# A minibinder against a MarR family regulator

The target was a DNA-binding transcriptional regulator of the MarR family, possibly a single domain of the full protein.

Target sequence: MTGIYDDALRPVGLKITQLSLLRALDRLGAATYKEIAAEVALDKTTISRNIKLLIDSGWVTISGEEDARYKVAKLSPSGIRMLRDAEPHWRNAQTQVEREMKKFLKGPAKAALLEALETLQQVGSERRG

The starting design was a 67-residue minibinder with three helices.

Starting sequence: SREKLLREFKGFYKDFRASGSPIVQDQAKHILNIIKGLESDDPSLKMAAPASREALLEPVEKVAKNQ

In silico complex, binder last:
Amino acid sequence: MTGIYDDALRPVGLKITQLSLLRALDRLGAATYKEIAAEVALDKTTISRNIKLLIDSGWVTISGEEDARYKVAKLSPSGIRMLRDAEPHWRNAQTQVEREMKKFLKGPAKAALLEALETLQQVGSERRG
Amino acid sequence: SREKLLREFKGFYKDFRASGSPIVQDQAKHILNIIKGLESDDPSLKMAAPASREALLEPVEKVAKNQ
């Protein structure tokens, strides 16, 4: 069964996971697969597969060609346009989710969940030391 | 800690499933993916829910900051 976000994104041909990756690249600019994985808290294998699909769709390009360790992904002009076109669709679903979550999340539970989610975003990171 | 996060997300999962809202219950699947990621020691398996920023963090941030 498709979720509310995938249903909302169907008119533009995206899944929510692909949107998340495009949004991550928009925030990062140009990023290695390691940096993207840390940003979205996904494993490297899942990121690589999904980035390849985005490249095949023309939305992501690879640069920094001489050393594979330093190759970086970034949005193509088509990818930037896709992100813009997708935004109203997923924002509509987001508004519905926010409305229902507001009814559901109260007091300390709300704060605790936010803190846990913020902590989770840090767990997938690999420090550059 | 990983164990603390796992305990917390298991509790949130139960709460979301019991919510009585089909939309909130659907969001529980993203929490389940977080749990699966936290339980895995294998880097080739998913560590966290894909799209958890969009599906969970951002809605919760918005709700937490509104009165």
């Amino acid at each position: 069964m498709t979720g509310i976000y995938d249903d909302a994104l169907r008119p533009v041909g995206l899944k929510i996971t692909q949107l998340s990756l495009l949004r991550a690249l928009d925030r990062l600019g140009a990023a290695t697969y390691k940096e993207i994985a840390a940003e979205v808290a996904l494993d490297k294998t899942t990121i690589s597969r999904n980035i390849k699909l985005l490249i095949d769709s023309g939305w992501v390009t690879i640069s920094g060609e001489e050393d594979a360790r330093y190759k970086v992904a970034k949005l193509s002009p088509s990818g930037i346009r896709m992100l813009r076109d997708a935004e109203p669709h997923w924002r509509n679903a987001q508004t519905q989710v926010e409305r229902e979550m507001k009814k559901f999340l109260k007091g300390p539970a709300k704060a605790a969940l936010l803190e846990a989610l913020e902590t989770l975003q840090q767990v997938g990171s690999e420090r550059r030391g | 800690s990983r164990e603390k996060l796992l305990r917390e997300f298991k509790g949130f999962y139960k709460d979301f499933r019991a919510s009585g809202s089909p939309i909130v219950q659907d969001q529980a699947k993203h929490i389940l993916n977080i749990i699966k990621g936290l339980e895995s020691d294998d880097p080739s398996l998913k560590m966290a829910a894909p799209a958890s920023r969009e599906a969970l963090l951002e809605p919760v941030e918005k709700v937490a900051k509104n009165q």

The site was mostly helical. It combined a nonpolar stretch of the target's C-terminal region, from V97 to L120, with I4 and Y5 near its N-terminus and a more polar patch around its S20, R23 and R27. All structures and outcomes here were computed, and none was measured. Each variant was built on and compared with the best design so far, called the template. Changes always refer to the binder, and target residues are identified as such.

## Contacts across the three helices

The first variant combined A48L, A55W and L57I in helix 3, and its predicted affinity fell. Position 48 had no steady target contact in either form, and I57 met target L117 as leucine had. W55 kept alanine's contact with target Y5 and also reached target I16. The tryptophan may have been too bulky there, but its effect could not be separated from the others.

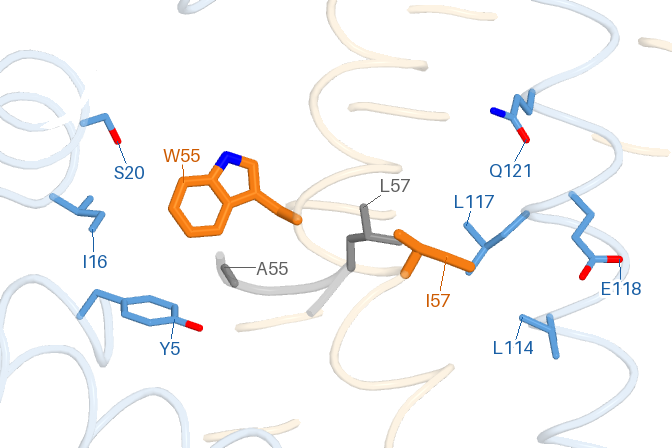
L57I and A55W near target Y5, I16 and L117, with old side chains in gray, new ones in orange and target residues in blue. The close-ups each come from a single predicted structure, whose polar contacts are dashed; the text counts only contacts that most of the models share.

Q27M, in helix 2, ranked lower than the template. Glutamine had rested against target V97, while methionine touched both V97 and M101, and binder I23 gained a contact with target Q96. A nonpolar side chain would seem to suit these neighbors, so the contacts did not explain the decline.

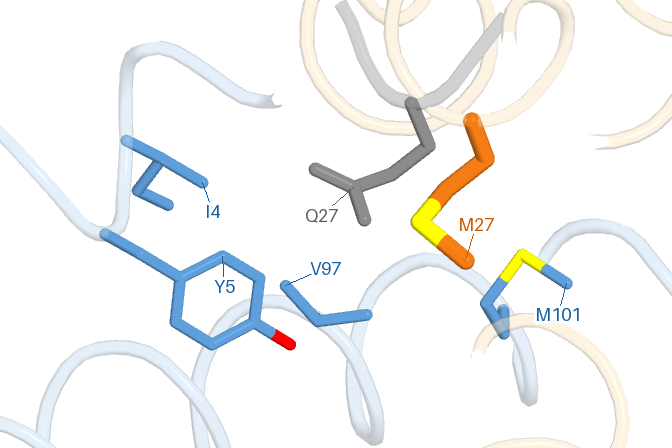
Q27M with target I4, Y5, V97 and M101.

With F12L, L45V and V63L together, predicted affinity fell sharply. In helix 1, F12 had covered target A112 and L113, but leucine reached only L113. In helix 3, V63 had nestled among target E98, M101, K102 and K110, of which leucine kept only K102. Position 45 stayed off the interface, and binder F16 lost target L113. Thinner packing at either 12 or 63 could have been responsible.

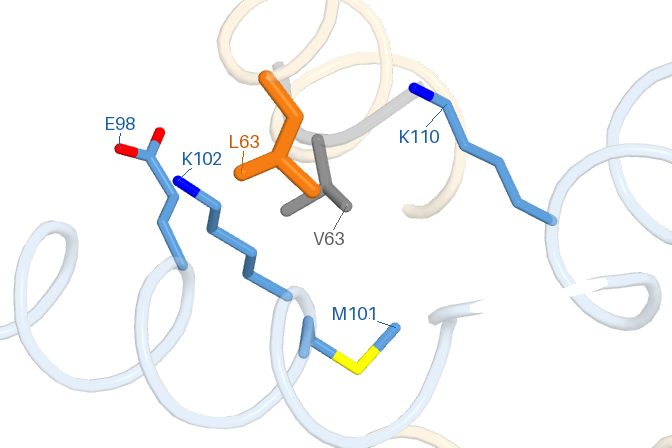
V63L with target E98, M101, K102 and K110.

The helix 3 changes L56I, E58L and E61P were expected to hurt binding. L56's contact with target L117, E58's salt bridge to target R23 and E61's faint touch on target L114 all disappeared, and the binder settled in a different position. Leucine cannot pair with arginine, and proline lacks the backbone NH that a helix needs, so there were several plausible causes.

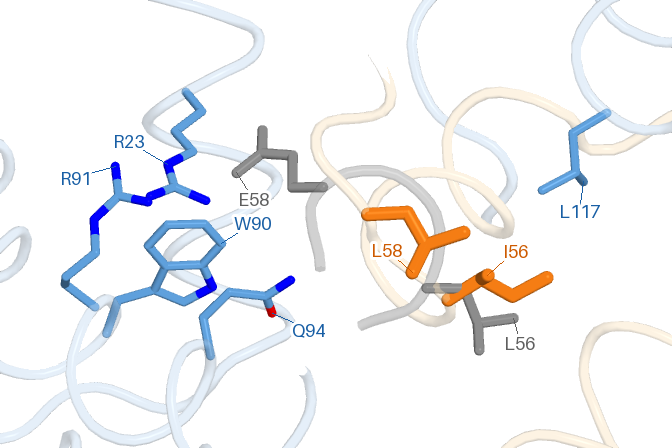
L56I and E58L with target R23, W90, R91, Q94 and L117.

P43V, at the beginning of helix 3, decreased predicted affinity. Neither residue held a steady contact with the target, leaving no direct explanation. Proline often suits the first turn of a helix and may have helped set its shape.

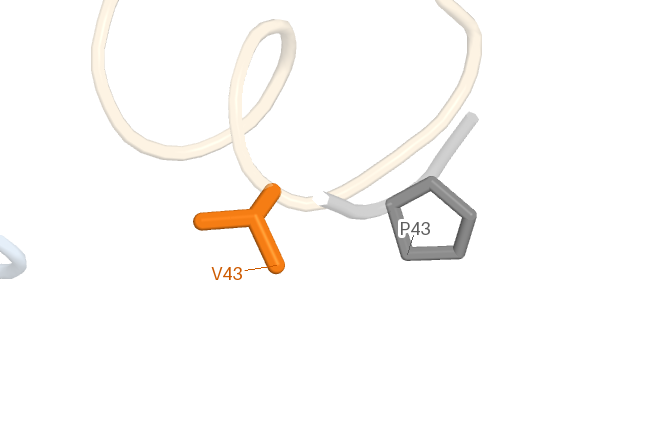
P43V, with the old binder overlaid on the new pose and no target residue near enough to draw.

R7K, Q27M and V63I together raised predicted affinity, and this variant became the template. Position 7, in helix 1, remained away from the target. I63 kept valine's neighbors, target E98, M101, K102 and K110, with a slightly larger branched side chain. M27 added target Y5 and M101 to glutamine's contact with V97. Binder D26, H30 and A51 also gained contacts with target G3, Y5 and T17, respectively. Since Q27M alone had ranked lower, the gain could be credited only to the combination.

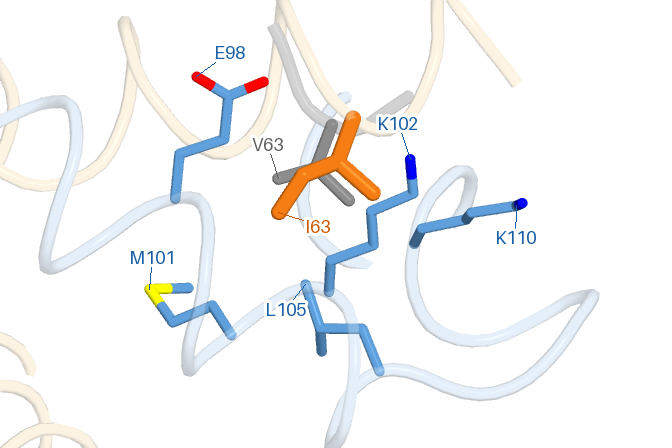
V63I with target E98, M101, K102, L105 and K110.

A variant carrying F12W, M27E and K29R ranked far lower. W12 added target L105 and A109 to phenylalanine's contacts, and R29, in helix 2, just grazed target T2. E27 kept target V97 but lost Y5 and M101. The binder moved, and its D26 and H30 came away from the target's N-terminus. A charge among nonpolar residues may have been costly, as may the larger ring at 12.

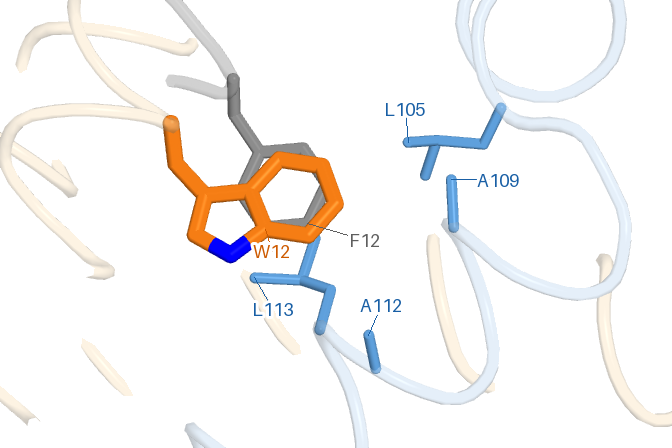
F12W with target L105, A109, A112 and L113.

## Helix 3 near target S20 and Q94

E54D left predicted affinity about the same and was not kept. Glutamate had formed a hydrogen bond with target S20 and a salt bridge with target R27. The shorter aspartate kept only the hydrogen bond, suggesting that the salt bridge contributed little.

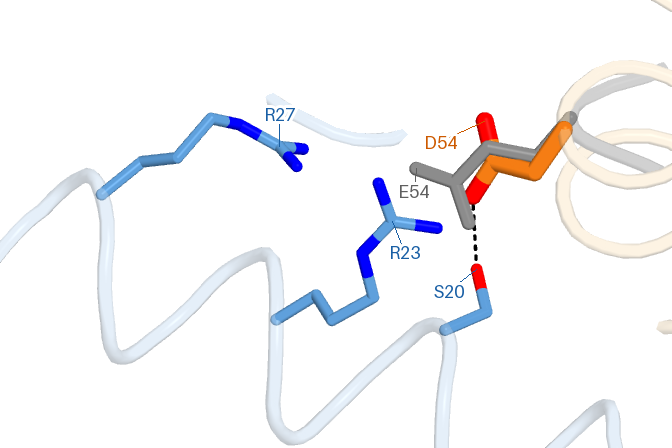
E54D with target S20, R23 and R27.

At the same position, E54W caused a large decrease in predicted affinity. Tryptophan exchanged those polar interactions for contacts with target I16, L19 and R23. Meanwhile, binder H30, A51 and V60 lost their contacts with target Y5, I16 and L117, respectively. Accommodating the large ring may have disturbed the fit elsewhere.

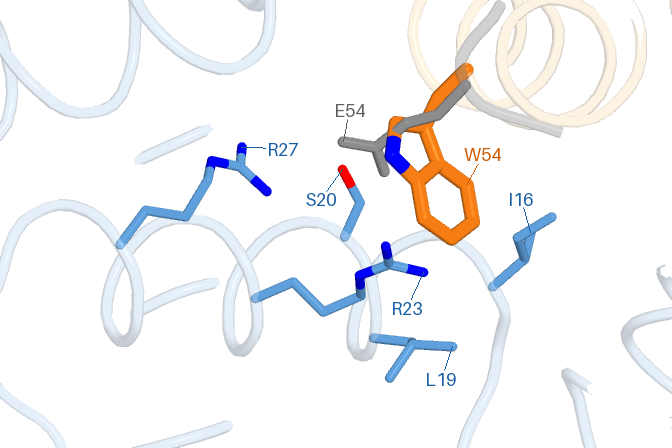
E54W with target I16, L19, S20, R23 and R27.

P59A was expected to help binding and was carried forward. Proline had pressed against target Q94, V97 and E98, which alanine only brushed. Binder A55 gained a contact with target W90, although binder R53 lost its hydrogen bonds to target L117 and Q121. The benefit probably came from the backbone, since alanine suits the middle of a helix much better than proline.

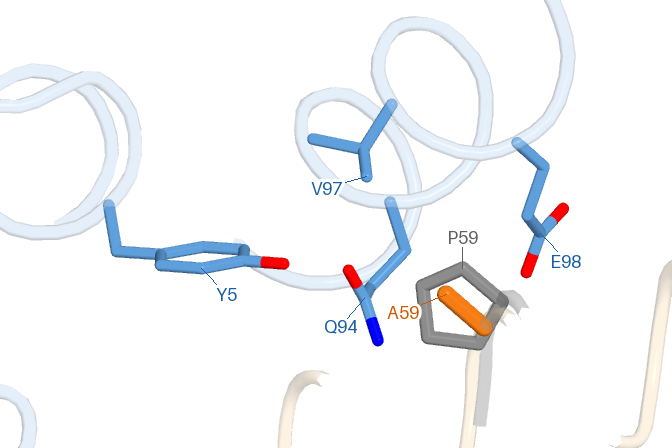
P59A with target Y5, Q94, V97 and E98.

## Helices 1 and 3 along the target's C-terminal region

Predicted affinity held roughly steady with F9M, so the template stayed. F9, in helix 1, had lain against target A116, L117 and L120, whereas methionine met target L113. Binder I34 also lost target L120. A flexible nonpolar chain apparently served about as well as the ring.

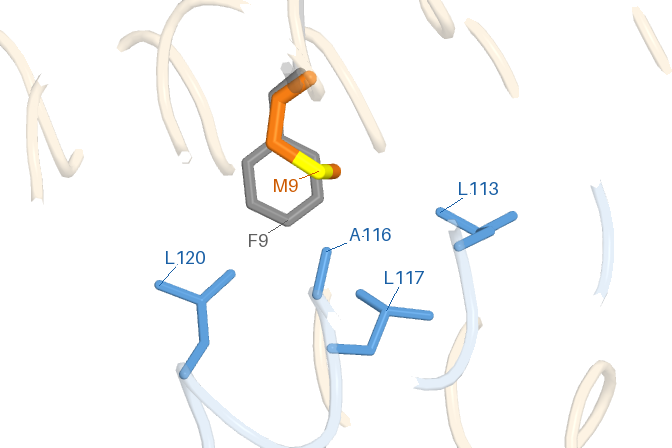
F9M with target L113, A116, L117 and L120.

A55S ranked much lower. Serine retained alanine's contact with target Y5 and its backbone hydrogen bond to target Q94, but lost target W90. Nearby, binder E58 lost its salt bridge to target R23, its hydrogen bond to W90 and its contact with Q94. A hydroxyl was probably a poor match for this aromatic niche, and serine also favors a helix less than alanine does.

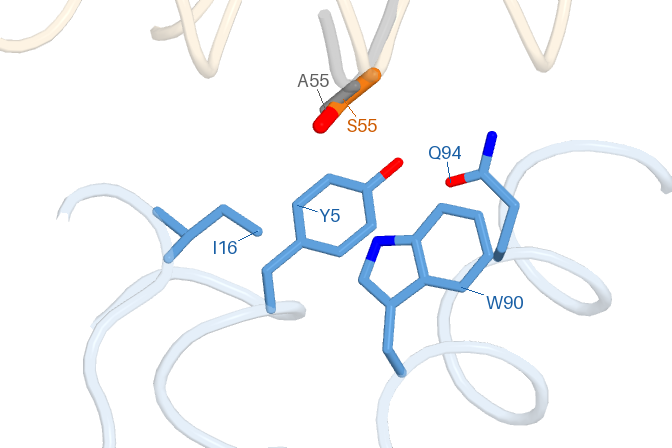
A55S with target Y5, I16, W90 and Q94.

The combination of S19D, K62F and I63L was expected to hurt binding badly. D19, in the loop after helix 1, still touched target F104, now placing a charge beside the ring. F62 still touched target E98 but lacked lysine's complementary charge. L63 lost E98 while keeping target M101, K102 and K110, and binder V24 lost target E100 and M101. Both variants with L63 had ranked far lower, though neither isolated it.

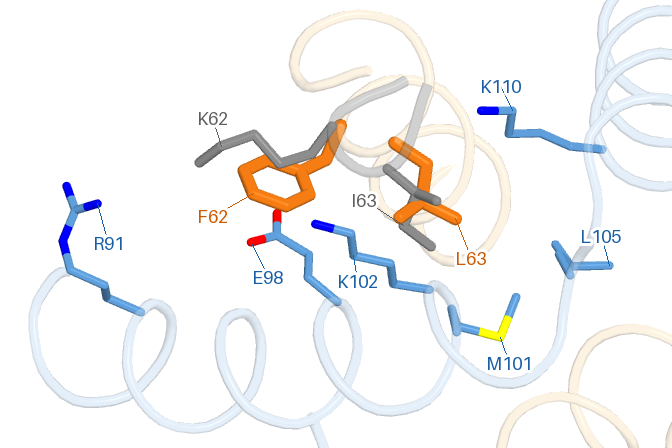
I63L and K62F with target R91, E98, M101, K102, L105 and K110.

## Helix 3 near target V40

E54Q ranked about level with the template and was set aside. Glutamine kept neither the hydrogen bond to target S20 nor the salt bridge to target R27, and had no steady contact of its own. Binder R53 gained a hydrogen bond to target Q121. Evidently position 54 needed neither its charge nor its hydrogen bond.

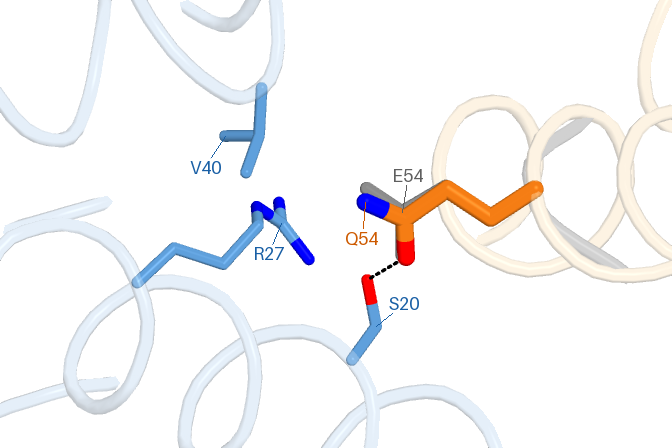
E54Q with target S20, R27 and V40.

Predicted affinity increased with P50L, which entered the template. Leucine met target V40 and L42, just as proline had. Elsewhere, binder P43 reached target T46, binder I23 reached target Q96, and binder R53 formed a hydrogen bond to the backbone of target L117. Leucine likely suited the nonpolar patch while removing another proline from within helix 3.

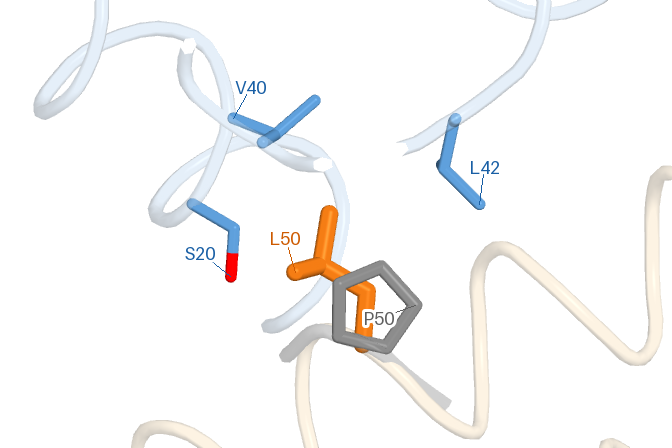
P50L with target S20, V40 and L42.

## The nonpolar stretch and the S20 patch

On this template, F9M again made little difference to predicted affinity and was not adopted. Of phenylalanine's partners, target A116, L117 and L120, methionine kept only L120. Binder R53 and E58 also lost polar contacts. The similar outcome from a different arrangement suggested some latitude at position 9.

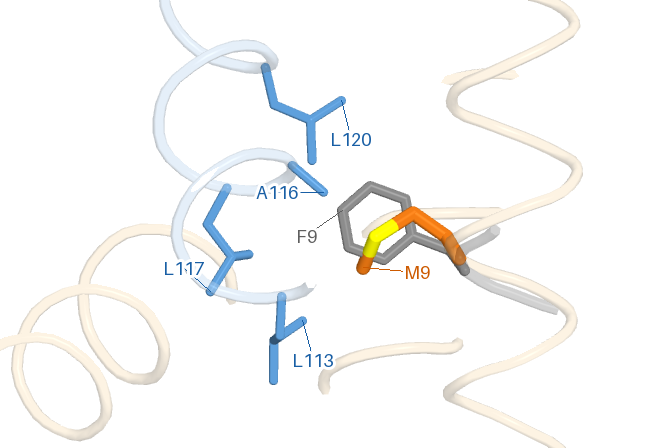
F9M with target L113, A116, L117 and L120.

F16L, in helix 1, sent predicted affinity down steeply. The ring had spanned target M101, F104, L105 and L113, while leucine reached only F104. Binder F12 picked up target L105 but lost A112, and binder I23 lost target I4 and Q96. The smaller side chain probably left this hydrophobic pocket underfilled.

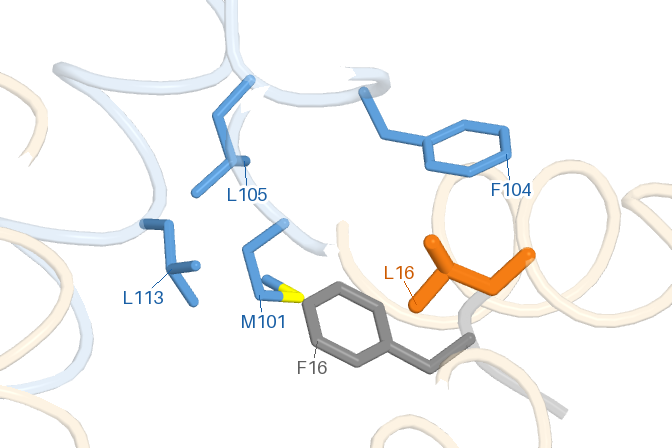
F16L with target M101, F104, L105 and L113.

With E54F, predicted affinity was essentially unchanged, and glutamate was retained. The hydrogen bond to target S20 gave way to ring contacts with S20 and target V40, while binder R53 and E58 gained hydrogen bonds to target V40 and Q94, respectively. An aromatic residue was therefore tolerated, and tryptophan's penalty more likely reflected its size and its different placement toward target I16 and L19.

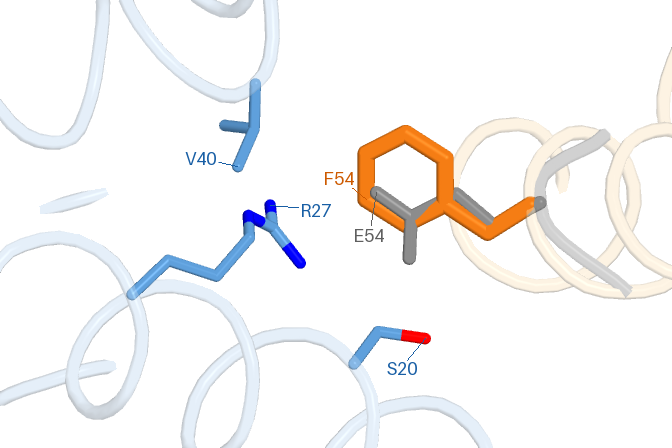
E54F with target S20, R27 and V40.

V24L, in helix 2, ranked about the same and was not carried forward. Leucine kept valine's contacts with target E100 and F104 and added M101. Binder V60 gained target L117, while binder E58 lost its salt bridge to target R91. There seemed to be room for the larger side chain, but no net benefit.

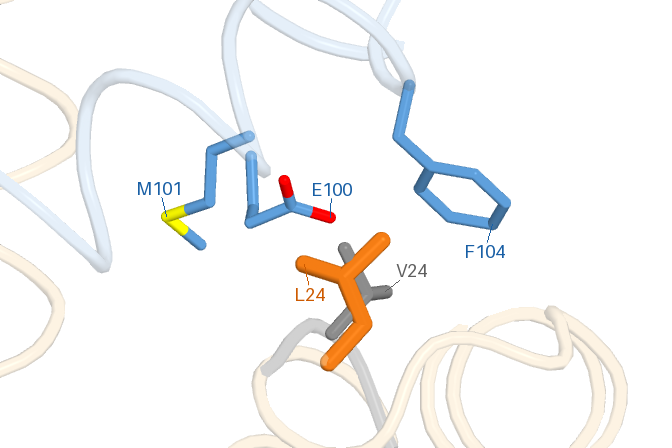
V24L with target E100, M101 and F104.

## What the predictions favor

The best design carried R7K, Q27M, P50L, P59A and V63I. It ranked far higher than the starting design, with a confidently predicted interface.

Final sequence: SREKLLKEFKGFYKDFRASGSPIVQDMAKHILNIIKGLESDDPSLKMAALASREALLEAVEKIAKNQ

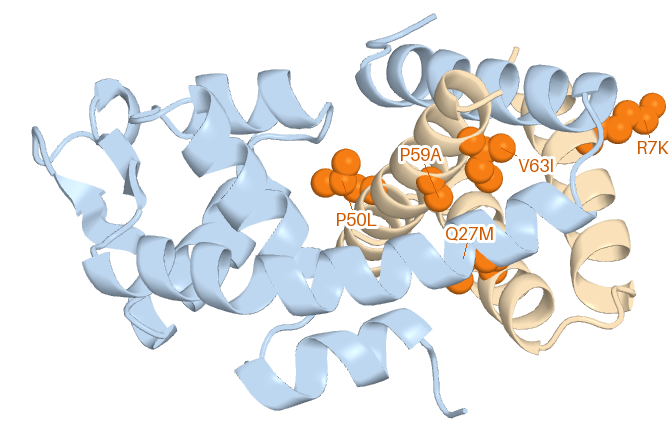
The whole final complex, with the target in pale blue, the binder in pale orange and side chains that differ from the start as orange spheres.

The predictions favored broad nonpolar coverage of the target's C-terminal region. The clearest needs were phenylalanine at binder position 16, filling the pocket between target M101 and L113, and alanine at 55, beside target Y5 and W90. Leucine at 16 and serine at 55 each carried a large predicted penalty. Helix 3 did better with leucine at 50, against target V40 and L42, and alanine at 59 than with proline at either, although proline was preferred to valine at 43.

Evidence from combined changes was less certain. It pointed toward F12 over target A112 and L113, a β-branched residue at 63 near target M101 and K110, and keeping L56 against target L117 and E58 paired with target R23. M27, between target Y5, V97 and M101, appeared in an improved variant only alongside other changes.

Positions 9 and 24 accepted the nonpolar alternatives tried, and position 54 accepted acidic, neutral polar and phenylalanine side chains. The predictions argued against tryptophan at 54 and, more tentatively, against proline at 61 and new charges at 19 or 27, where the target presents nonpolar side chains.